The target is a pentatricopeptide repeat-containing protein from Chenopodium quinoa.

Target sequence: MKLIRPLPGIIDFNMLLSSICKIKPHPPFSTVISLYRHLLLLGLRPDHYSLTILANCYCRLGSVHFGLSLLAFTFKLGYQPDVVTFNTLINGFIHSHQLDKSVRLLDKVVNLGFQPDMVTYGSMFKGLCRSGDNAGALKLLENMESYGHYMSDVVIYDTIIDSLCKDQLLPQALHLFKEMKVNGISPNVFTCTTLI

Starting nanobody, numbered sequentially along the chain: QVQLVESGGGLVQAGASLRLSCAASGSFGLLTISSKGWYRQAPGKQRELVAAINIAVYEINYADSVKGRFTISRDRAKNMVYLQMNSLKPEDTAVYYCNFKYSYDDEEYDSWGQGTQVTVSS

Computed backbone of the complex, before any changes:
């Protein structure tokens, strides 16, 4: 027969849907959101874990402001988001071309003691440089290494040097290249080619 | 929030060298520091810029009186700022202050150290 044990609760669905969100290469985020809507119609109210999973789904689909609203609600319930959730929000703002909001969120997250990963920092540098905000990129580099114990890698330096060169700021690019070598970060072929 | 502590001052003869250090500690925003530098104040005079690193435009500014003799540098990972002072003159006698400038949401703030005395005798 069909049902020989108790019906699943919201915790059981959270575990299942969190696992579905990890399926590669294309996690079905919209399907997860749809399933949570169905669970609500069935009388299974989402808990704070549900809201965190939903916020991640919305952020990965580009609805970052809605994802942030869901996380703000979890704060009012007394729950702290984890660092993975903050990285998802920051990347959501980057991919939806809201770099000013991503920078502000990054600053708040670091001040709260959470540490975004280096992929998120790299995406931030690329976004700042593509928008022409070399000043923001240079400030992020300075403050990131001063605040945390993260060491920039060659990719971050290449990204900023390339942007400075494209904006005709060659003295600044050469100065940053010199610092790169002093800090023990080896230039690669792309770094040298950019400076030509 | 940010605490700045200078060290490395002292009494030296004209022509000597000194290296000042500034240790930064405490909590600050990730994108708020816009300048790191050194100022000095001689007795009876106003505080004046000696050297500063403008982070946003990646430029270093020196007072004319110290160009070629003083070098500012920093170590981002250690939160240290340095002032290498060569060919010291009696006119360089002053209290030297470390300064960080912060800019966030159109507001600017300064953080200052307590200062370190540099005395250059003839």
């Amino acid at each position: 027969m069909k049902l020989i044990r108790p019906l699943p609760g919201i915790i059981d669905f959270n575990m299942l849907l969190s696992s579905i969100c990890k399926i590669k290469p294309h996690p079905p985020f919209s399907t997860v959101i749809s399933l949570y809507r169905h669970l609500l119609l069935l009388g299974l109210r989402p808990d704070h874990y549900s809201l965190t999973i939903l916020a991640n789904c919305y952020c990965r689909l580009g609805s970052v402001h809605f994802g942030l609203s869901l996380l703000a609600f979890t704060f009012k319930l007394g729950y702290q988001p984890d660092v993975v959730t903050f990285n998802t929000l920051i990347n959501g703002f980057i991919h939806s071309h809201q770099l000013d909001k991503s920078v502000r969120l990054l600053d708040k997250v670091v001040n709260l003691g959470f540490q975004p990963d280096m992929v998120t920092y790299g995406s931030m540098f690329k976004g700042l440089c593509r928008s022409g905000d070399n000043a923001g990129a240079l400030k992020l580099l300075e403050n990131m290494e001063s605040y945390g114990h993260y060491m920039s890698d060659v990719v971050i330096y290449d990204t900023i040097i390339d942007s400075l060169c494209k904006d005709q700021l060659l003295p600044q690019a050469l100065h940053l290249f010199k610092e790169m070598k002093v800090n023990g970060i080896s230039p690669n072929v792309f770094t040298c080619t950019t400076l030509i | 929030q940010v605490q700045l502590v200078e060290s490395g001052g002292g009494l030296v003869q004209a022509g000597a060298s000194l290296r000042l250090s500034c240790a930064a500690s405490g909590s600050f925003g990730l994108l708020t520091i816009s300048s790191k530098g050194w100022y000095r104040q001689a007795p009876g005079k106003q505080r004046e810029l000696v050297a500063a690193i403008n982070i946003a435009v990646y430029e270093i500014n020196y007072a004319d009186s110290v160009k070629g003799r003083f070098t500012i540098s920093r170590d981002r990972a250690k939160n240290m700022v340095y002032l290498q002072m060569n060919s010291l003159k009696p006119e360089d006698t002053a209290v030297y202050y470390c300064n960080f400038k912060y800019s966030y949401d159109d507001e600017e703030y300064d953080s200052w150290g307590q200062g370190t005395q540099v005395t250059v005798s003839s």

All structures and binding outcomes here are computed predictions, not measurements.

In which direction does A56I/D105W move predicted binding? The binder's A56, in CDR2, only grazes target A135, L138 and K139, while its D105, in CDR3, forms a salt bridge with target R104.

Result: Sharply downward, so the starting design remains the running best. The variant finds no reliable pose. Added bulk at 56 or the lost charge at 105 could be responsible, but this round cannot separate them.

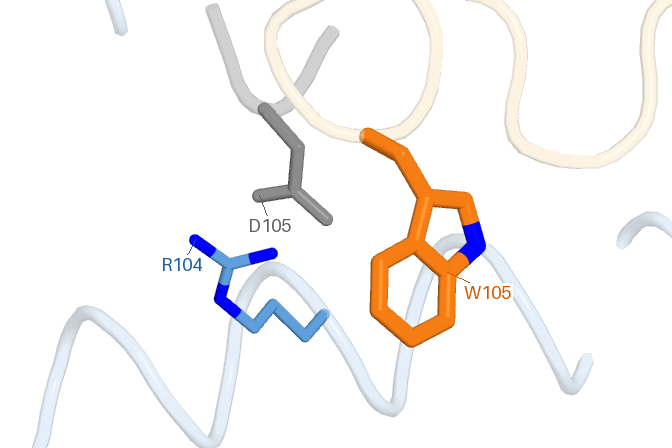
D105W laid onto the earlier pose near target R104, with the old side chain gray, the new one orange and target residues blue. Each close-up shows one of several predicted models, with close polar atoms joined by dashes; the text follows the consensus of the predictions, so the two can differ.

Does I55F give better predicted affinity than the running best? The binder's I55, in CDR2, rests against target K139 and E142.

Result: No, poorer affinity. No dependable pose emerges. A rigid aromatic ring may fit badly where the smaller isoleucine lies along these long, charged side chains.

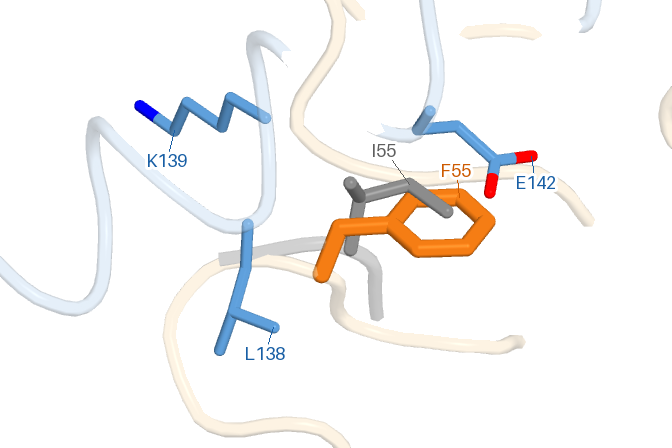
I55F with target L138, K139 and E142.

Does predicted binding rise after F28Y/G29T? In the binder's CDR1, F28 packs against target Y147, and G29 brushes target D107 and N143.

Result: No, it stays flat, and the pair is dropped. Y28 keeps the Y147 contact and T29 meets D107, while binder N79 loses its hydrogen bond to the backbone of target S146. The gain and loss may offset each other.

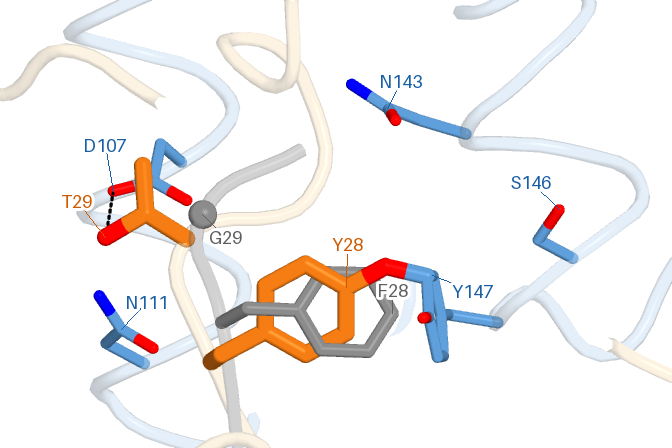
F28Y/G29T with target D107, N143, S146 and Y147.

Does S103T strengthen or weaken the modelled complex? The binder's S103, in CDR3, makes only glancing contact with target K139.

Result: It does neither, and serine stays. T103 has no consistent partner on the target, so the extra methyl group probably has little to offer.

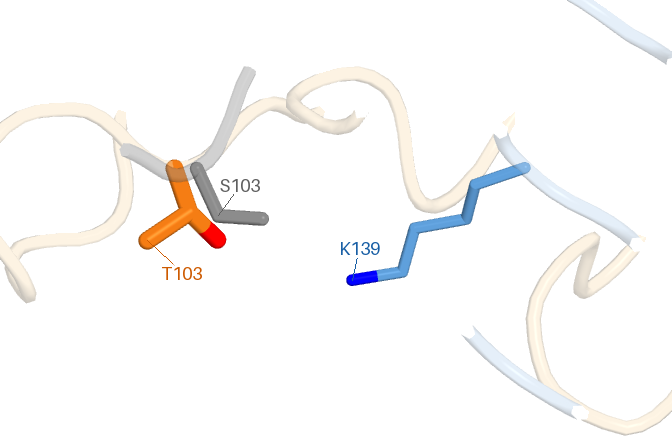
S103T with target K139.

Which way does predicted binding go with L31I/K36H? In the binder's CDR1, L31 packs against target V103, K139 and L140, and its backbone hydrogen-bonds to K139. Binder K36 lies against target E142, forms a salt bridge with it and hydrogen-bonds to target S146.

Result: Binding deteriorates greatly, with no credible pose. Histidine is shorter than lysine and mostly neutral, so it may fail to pair with E142, while isoleucine's branching may disturb the packing at 31. Either could account for the loss.

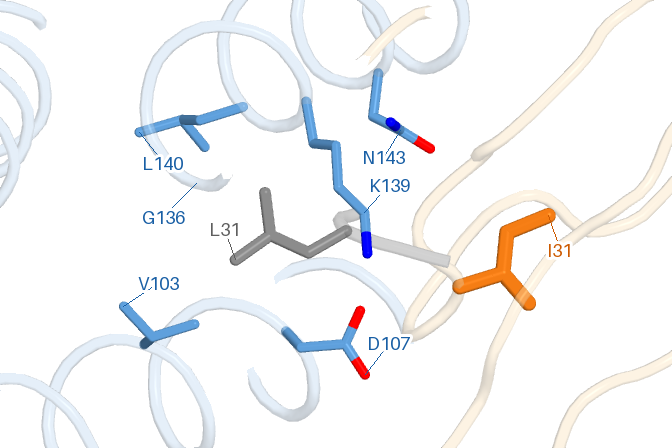
L31I laid onto the earlier pose, with target V103, K139, L140 and N143.

Is affinity expected to improve with F28L? The substitution removes the binder ring that lies against target Y147.

Result: No, it is about equal, and F28 stays. L28 leaves Y147 and just reaches target N111. The ring contact apparently contributes little by itself.

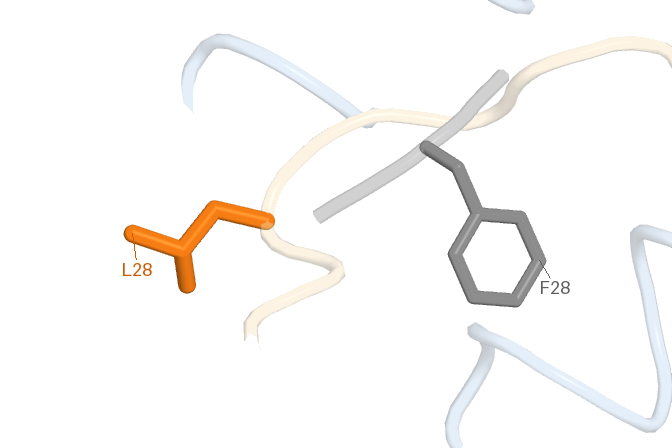
F28L with the old binder laid onto the new pose and no target residue near enough to draw.

Does computed binding rise after F28P, which again replaces the binder's ring against target Y147?

Result: Yes, it rises, and F28P enters the running best. P28 still packs against Y147. In the binder's framework, N79 shifts from target S146 to pack and hydrogen-bond with Y147, and R76 gains a backbone hydrogen bond with S146, although binder L30 loses one with target N143. Proline restricts the backbone and may hold CDR1 in a shape that suits this patch.

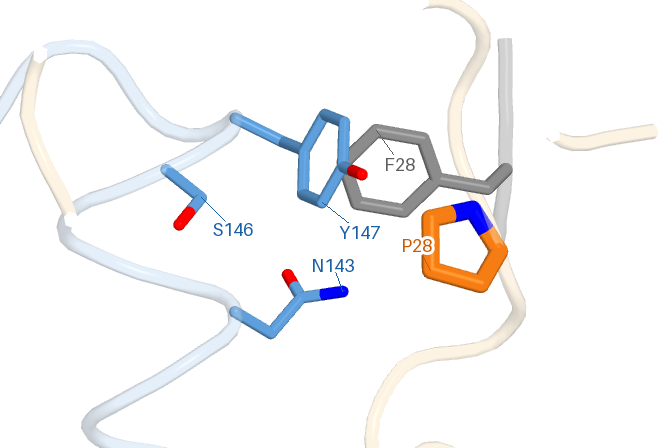
F28P with target N143, S146 and Y147.

Does L30E strengthen or weaken the predicted complex? The binder's L30, in CDR1, packs against target L106, D107 and L140, with a backbone hydrogen bond to D107.

Result: Neither, so it is not kept. E30 turns to target R104, packing against it and forming a salt bridge. Binder L31 loses its packing, while binder T32 picks up target D100 and K139. The new polar contacts seem only to repay the hydrophobic ones given up.

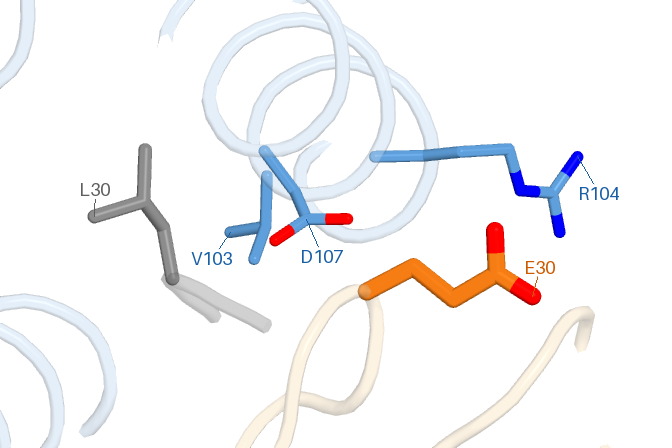
L30E with target V103, R104 and D107, the old binder laid onto the new pose.

In which direction does S34P shift predicted binding? The binder's S34, in CDR1, lightly touches target K139.

Result: Downward, and serine stays. P34 packs against K139, and binder T32 and I33 gain contacts. However, binder L31 loses target K139 and L140, and binder Y58 loses its packing with target E179. Proline at this point may bend the loop into a poorer overall fit.

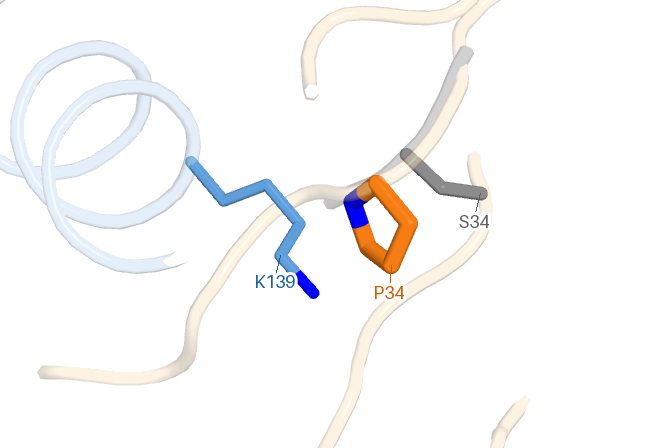
S34P with target K139.

Does A56W offer better predicted affinity than the running best, in which the binder's A56 sits against target A135?

Result: No, far poorer affinity. The variant settles into no trustworthy pose. Alanine already reaches the target helix, so there is probably no room for tryptophan.

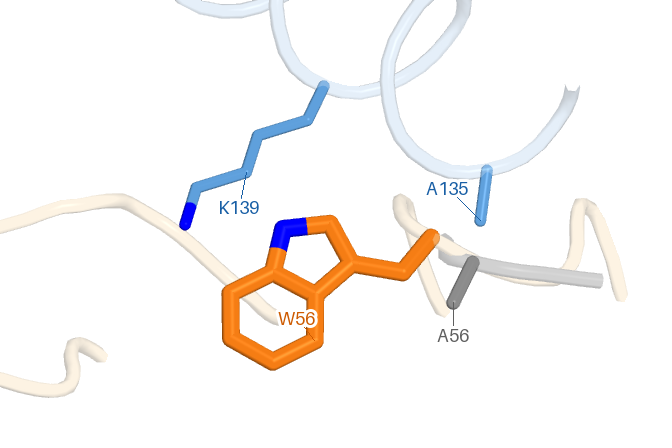
A56W with target A135 and K139.

Does modelled binding rise after L30F? The binder's L30 still lies against target L106, D107 and L140, its backbone bonded to D107.

Result: Yes, it rises, and L30F joins F28P in the running best. F30 packs against target R104. Binder L31 trades its packing for a backbone hydrogen bond to target N143, while binder T32 meets target K139 and binder V2 meets target Y147. Glutamate produced a similar rearrangement without a gain, which suggests that the ring itself helps, perhaps through a cation–π interaction with the arginine.

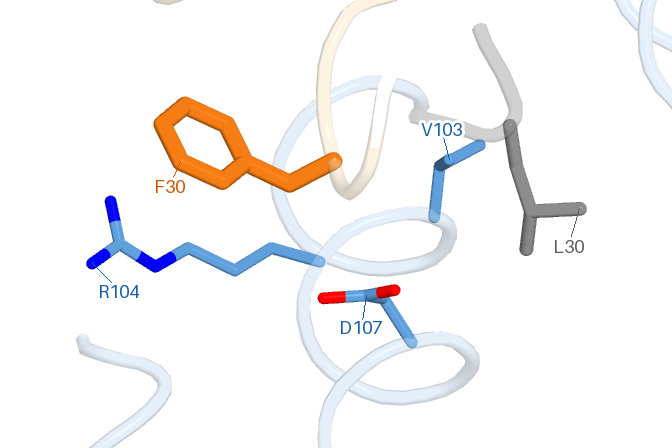
L30F with target V103, R104 and D107, the old binder laid onto the new pose.

Is D105S predicted to strengthen or weaken the complex? The binder's D105 now forms a salt bridge with target K101 and a backbone hydrogen bond with target D100.

Result: It weakens it, and aspartate stays. S105 holds no lasting contact, and binder F30 moves from target R104 to L106, D107 and V110. Without the negative charge, CDR3 probably loses an anchor on this basic patch.

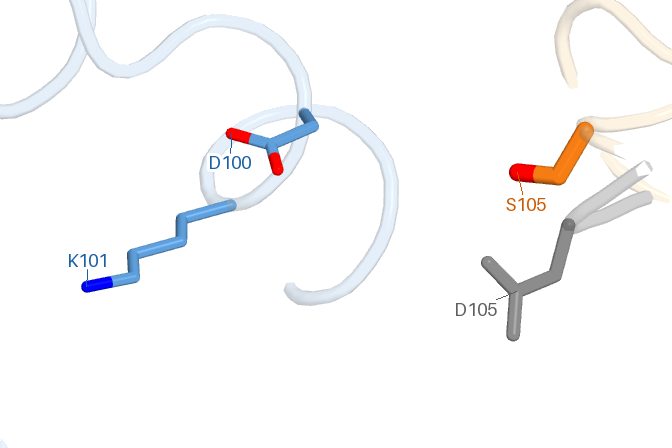
D105S with target D100 and K101.

Which way does P28A take predicted binding? The binder's P28 rests on target Y147.

Result: Binding deteriorates, so proline is retained. A28 only skims target S146, and binder V2 also loses Y147. Alanine offers less surface and more backbone freedom. Since the larger tyrosine and leucine brought no gain either, proline's shape seems to matter more than size.

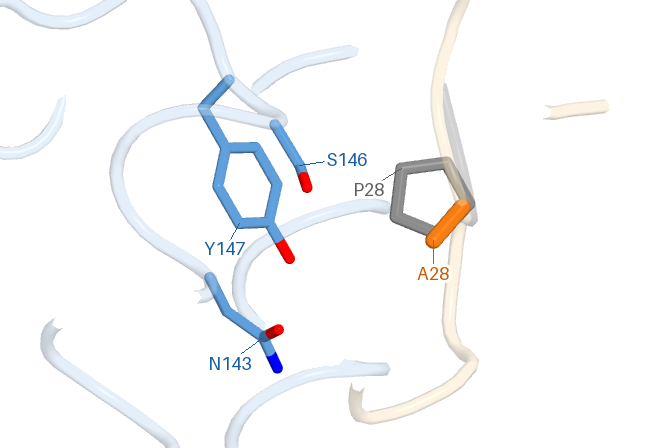
P28A with target N143, S146 and Y147.

Does D105T give better computed affinity than the running best? It replaces the binder aspartate that pairs with target K101 and bonds through the backbone to target D100.

Result: No, poorer affinity. T105 makes no persistent contact, and binder V2 and N79 lose their packing with target Y147 and S146, respectively. As with serine, a neutral hydroxyl appears unable to stand in for the carboxylate.

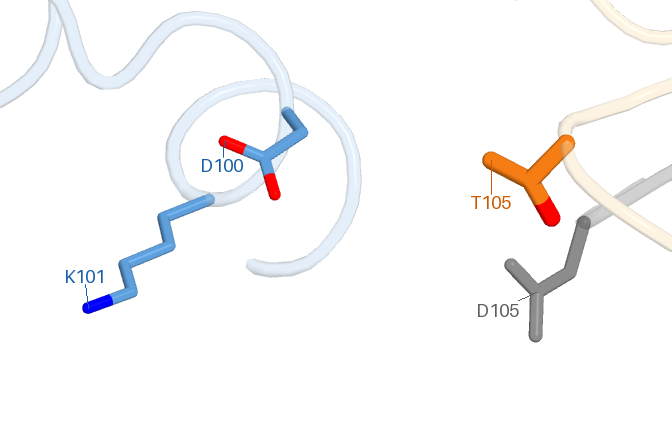
D105T with target D100 and K101.

Does predicted binding rise after A56M? The binder's A56 now nestles against both target A135 and K139.

Result: No, it falls steeply. M56 touches the same residues and CDR1 gains some contacts, but binder D105 loses its salt bridge to target K101 and binder V2 leaves target Y147. Even a flexible side chain may be too large here, nudging the binder out of place. That reading also fits the tryptophan and isoleucine variants.

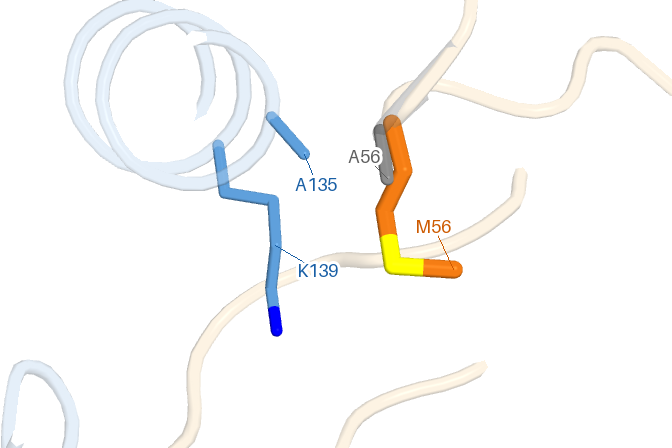
A56M with target A135 and K139.

Does S27Q/L31F strengthen or weaken the computed complex? In the binder's CDR1, S27 grazes target Y147, and L31 makes a backbone hydrogen bond to target N143.

Result: It weakens it greatly, and the pair is dropped. Q27 packs against Y147, but F31 has no stable contact. Binder V2 loses Y147, and binder D105 loses its salt bridge to target K101. The larger side chains may reshape the loop, though neither can be blamed alone.

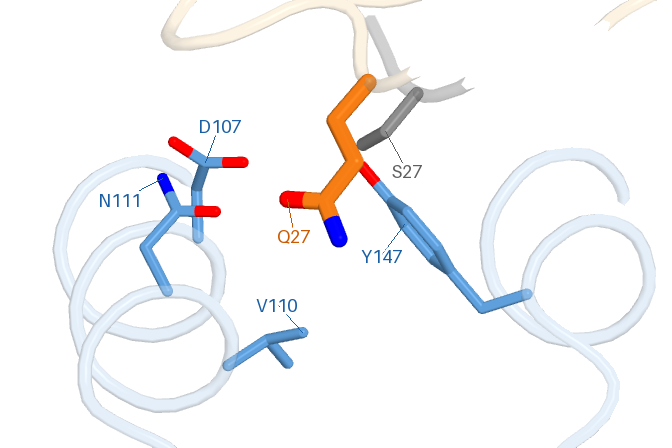
S27Q with target D107, V110, N111 and Y147.

In which direction does K36R/V57T move predicted binding? The binder's K36 packs and forms a salt bridge with target E142 and hydrogen-bonds to target S146. Its V57, in CDR2, makes a backbone hydrogen bond to target Q172.

Result: Upward, and both substitutions enter the running best. R36 and T57 keep those same contacts. Binder N79 gains a hydrogen bond to target Y147, while binder Y58 loses one to target E179 and binder R76 loses its salt bridge to E142. Arginine may engage E142 better, or threonine may suit the polar surroundings, but the contacts do not clearly explain the gain.

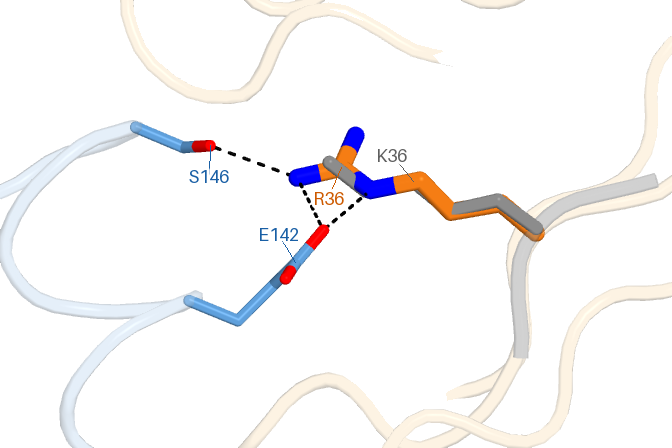
K36R with target E142 and S146.

Is F30I expected to give better affinity than the running best? The binder's F30 lies against target R104.

Result: No, poorer affinity, so phenylalanine stays. I30 sits against target L106 and D107, much as leucine did, and binder L31 regains target V103 and K139. Meanwhile binder T32 and R36 lose packing, and binder I33 loses its backbone hydrogen bond to target N143. The aromatic ring probably supports the more favorable arrangement of CDR1.

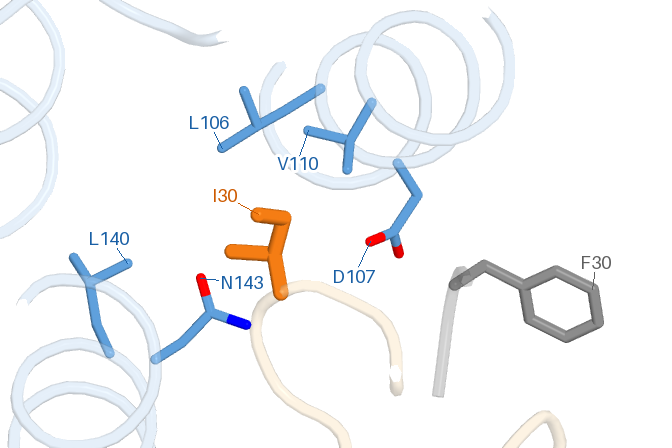
F30I with target L106, D107, V110, L140 and N143, the old binder laid onto the new pose.

The best design overall carries F28P/L30F/K36R/V57T. It is predicted to bind far better than the starting nanobody, with moderate confidence in the modelled interface.

Final sequence: QVQLVESGGGLVQAGASLRLSCAASGSPGFLTISSRGWYRQAPGKQRELVAAINIATYEINYADSVKGRFTISRDRAKNMVYLQMNSLKPEDTAVYYCNFKYSYDDEEYDSWGQGTQVTVSS

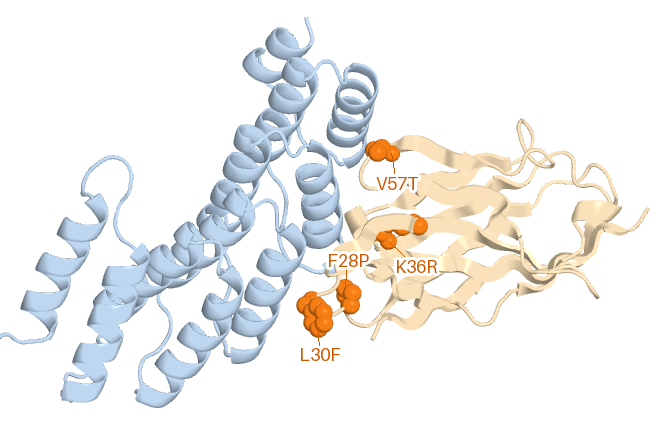
The final complex, with the target pale blue, the binder pale orange and the changed side chains as orange spheres.

What does this target want from a binder? The predictions favor matching its charged patches. Binder R36, R74 and R76 together engage target E142, E145 and E179, while an aspartate at binder 105 pairs with target K101. In CDR1, they favor proline at 28 against target Y147 and phenylalanine at 30 against target R104. In CDR2, they favor isoleucine at 55 and a small alanine at 56 beside target K139, with binder T57 bonding to target Q172 and binder Y58 resting on target L138, H175 and L176. The contributions of binder Y58, R74 and R76 are inferred from contacts alone, and R36 and T57 are supported only as a pair.

The predictions argue against bulk at binder 56, phenylalanine at 55, proline at 34 and neutral replacements at 105. Replacing binder L31 also looks risky, though it is only changed alongside other residues. A new local contact often comes at the expense of others, so each substitution is best judged across the whole interface.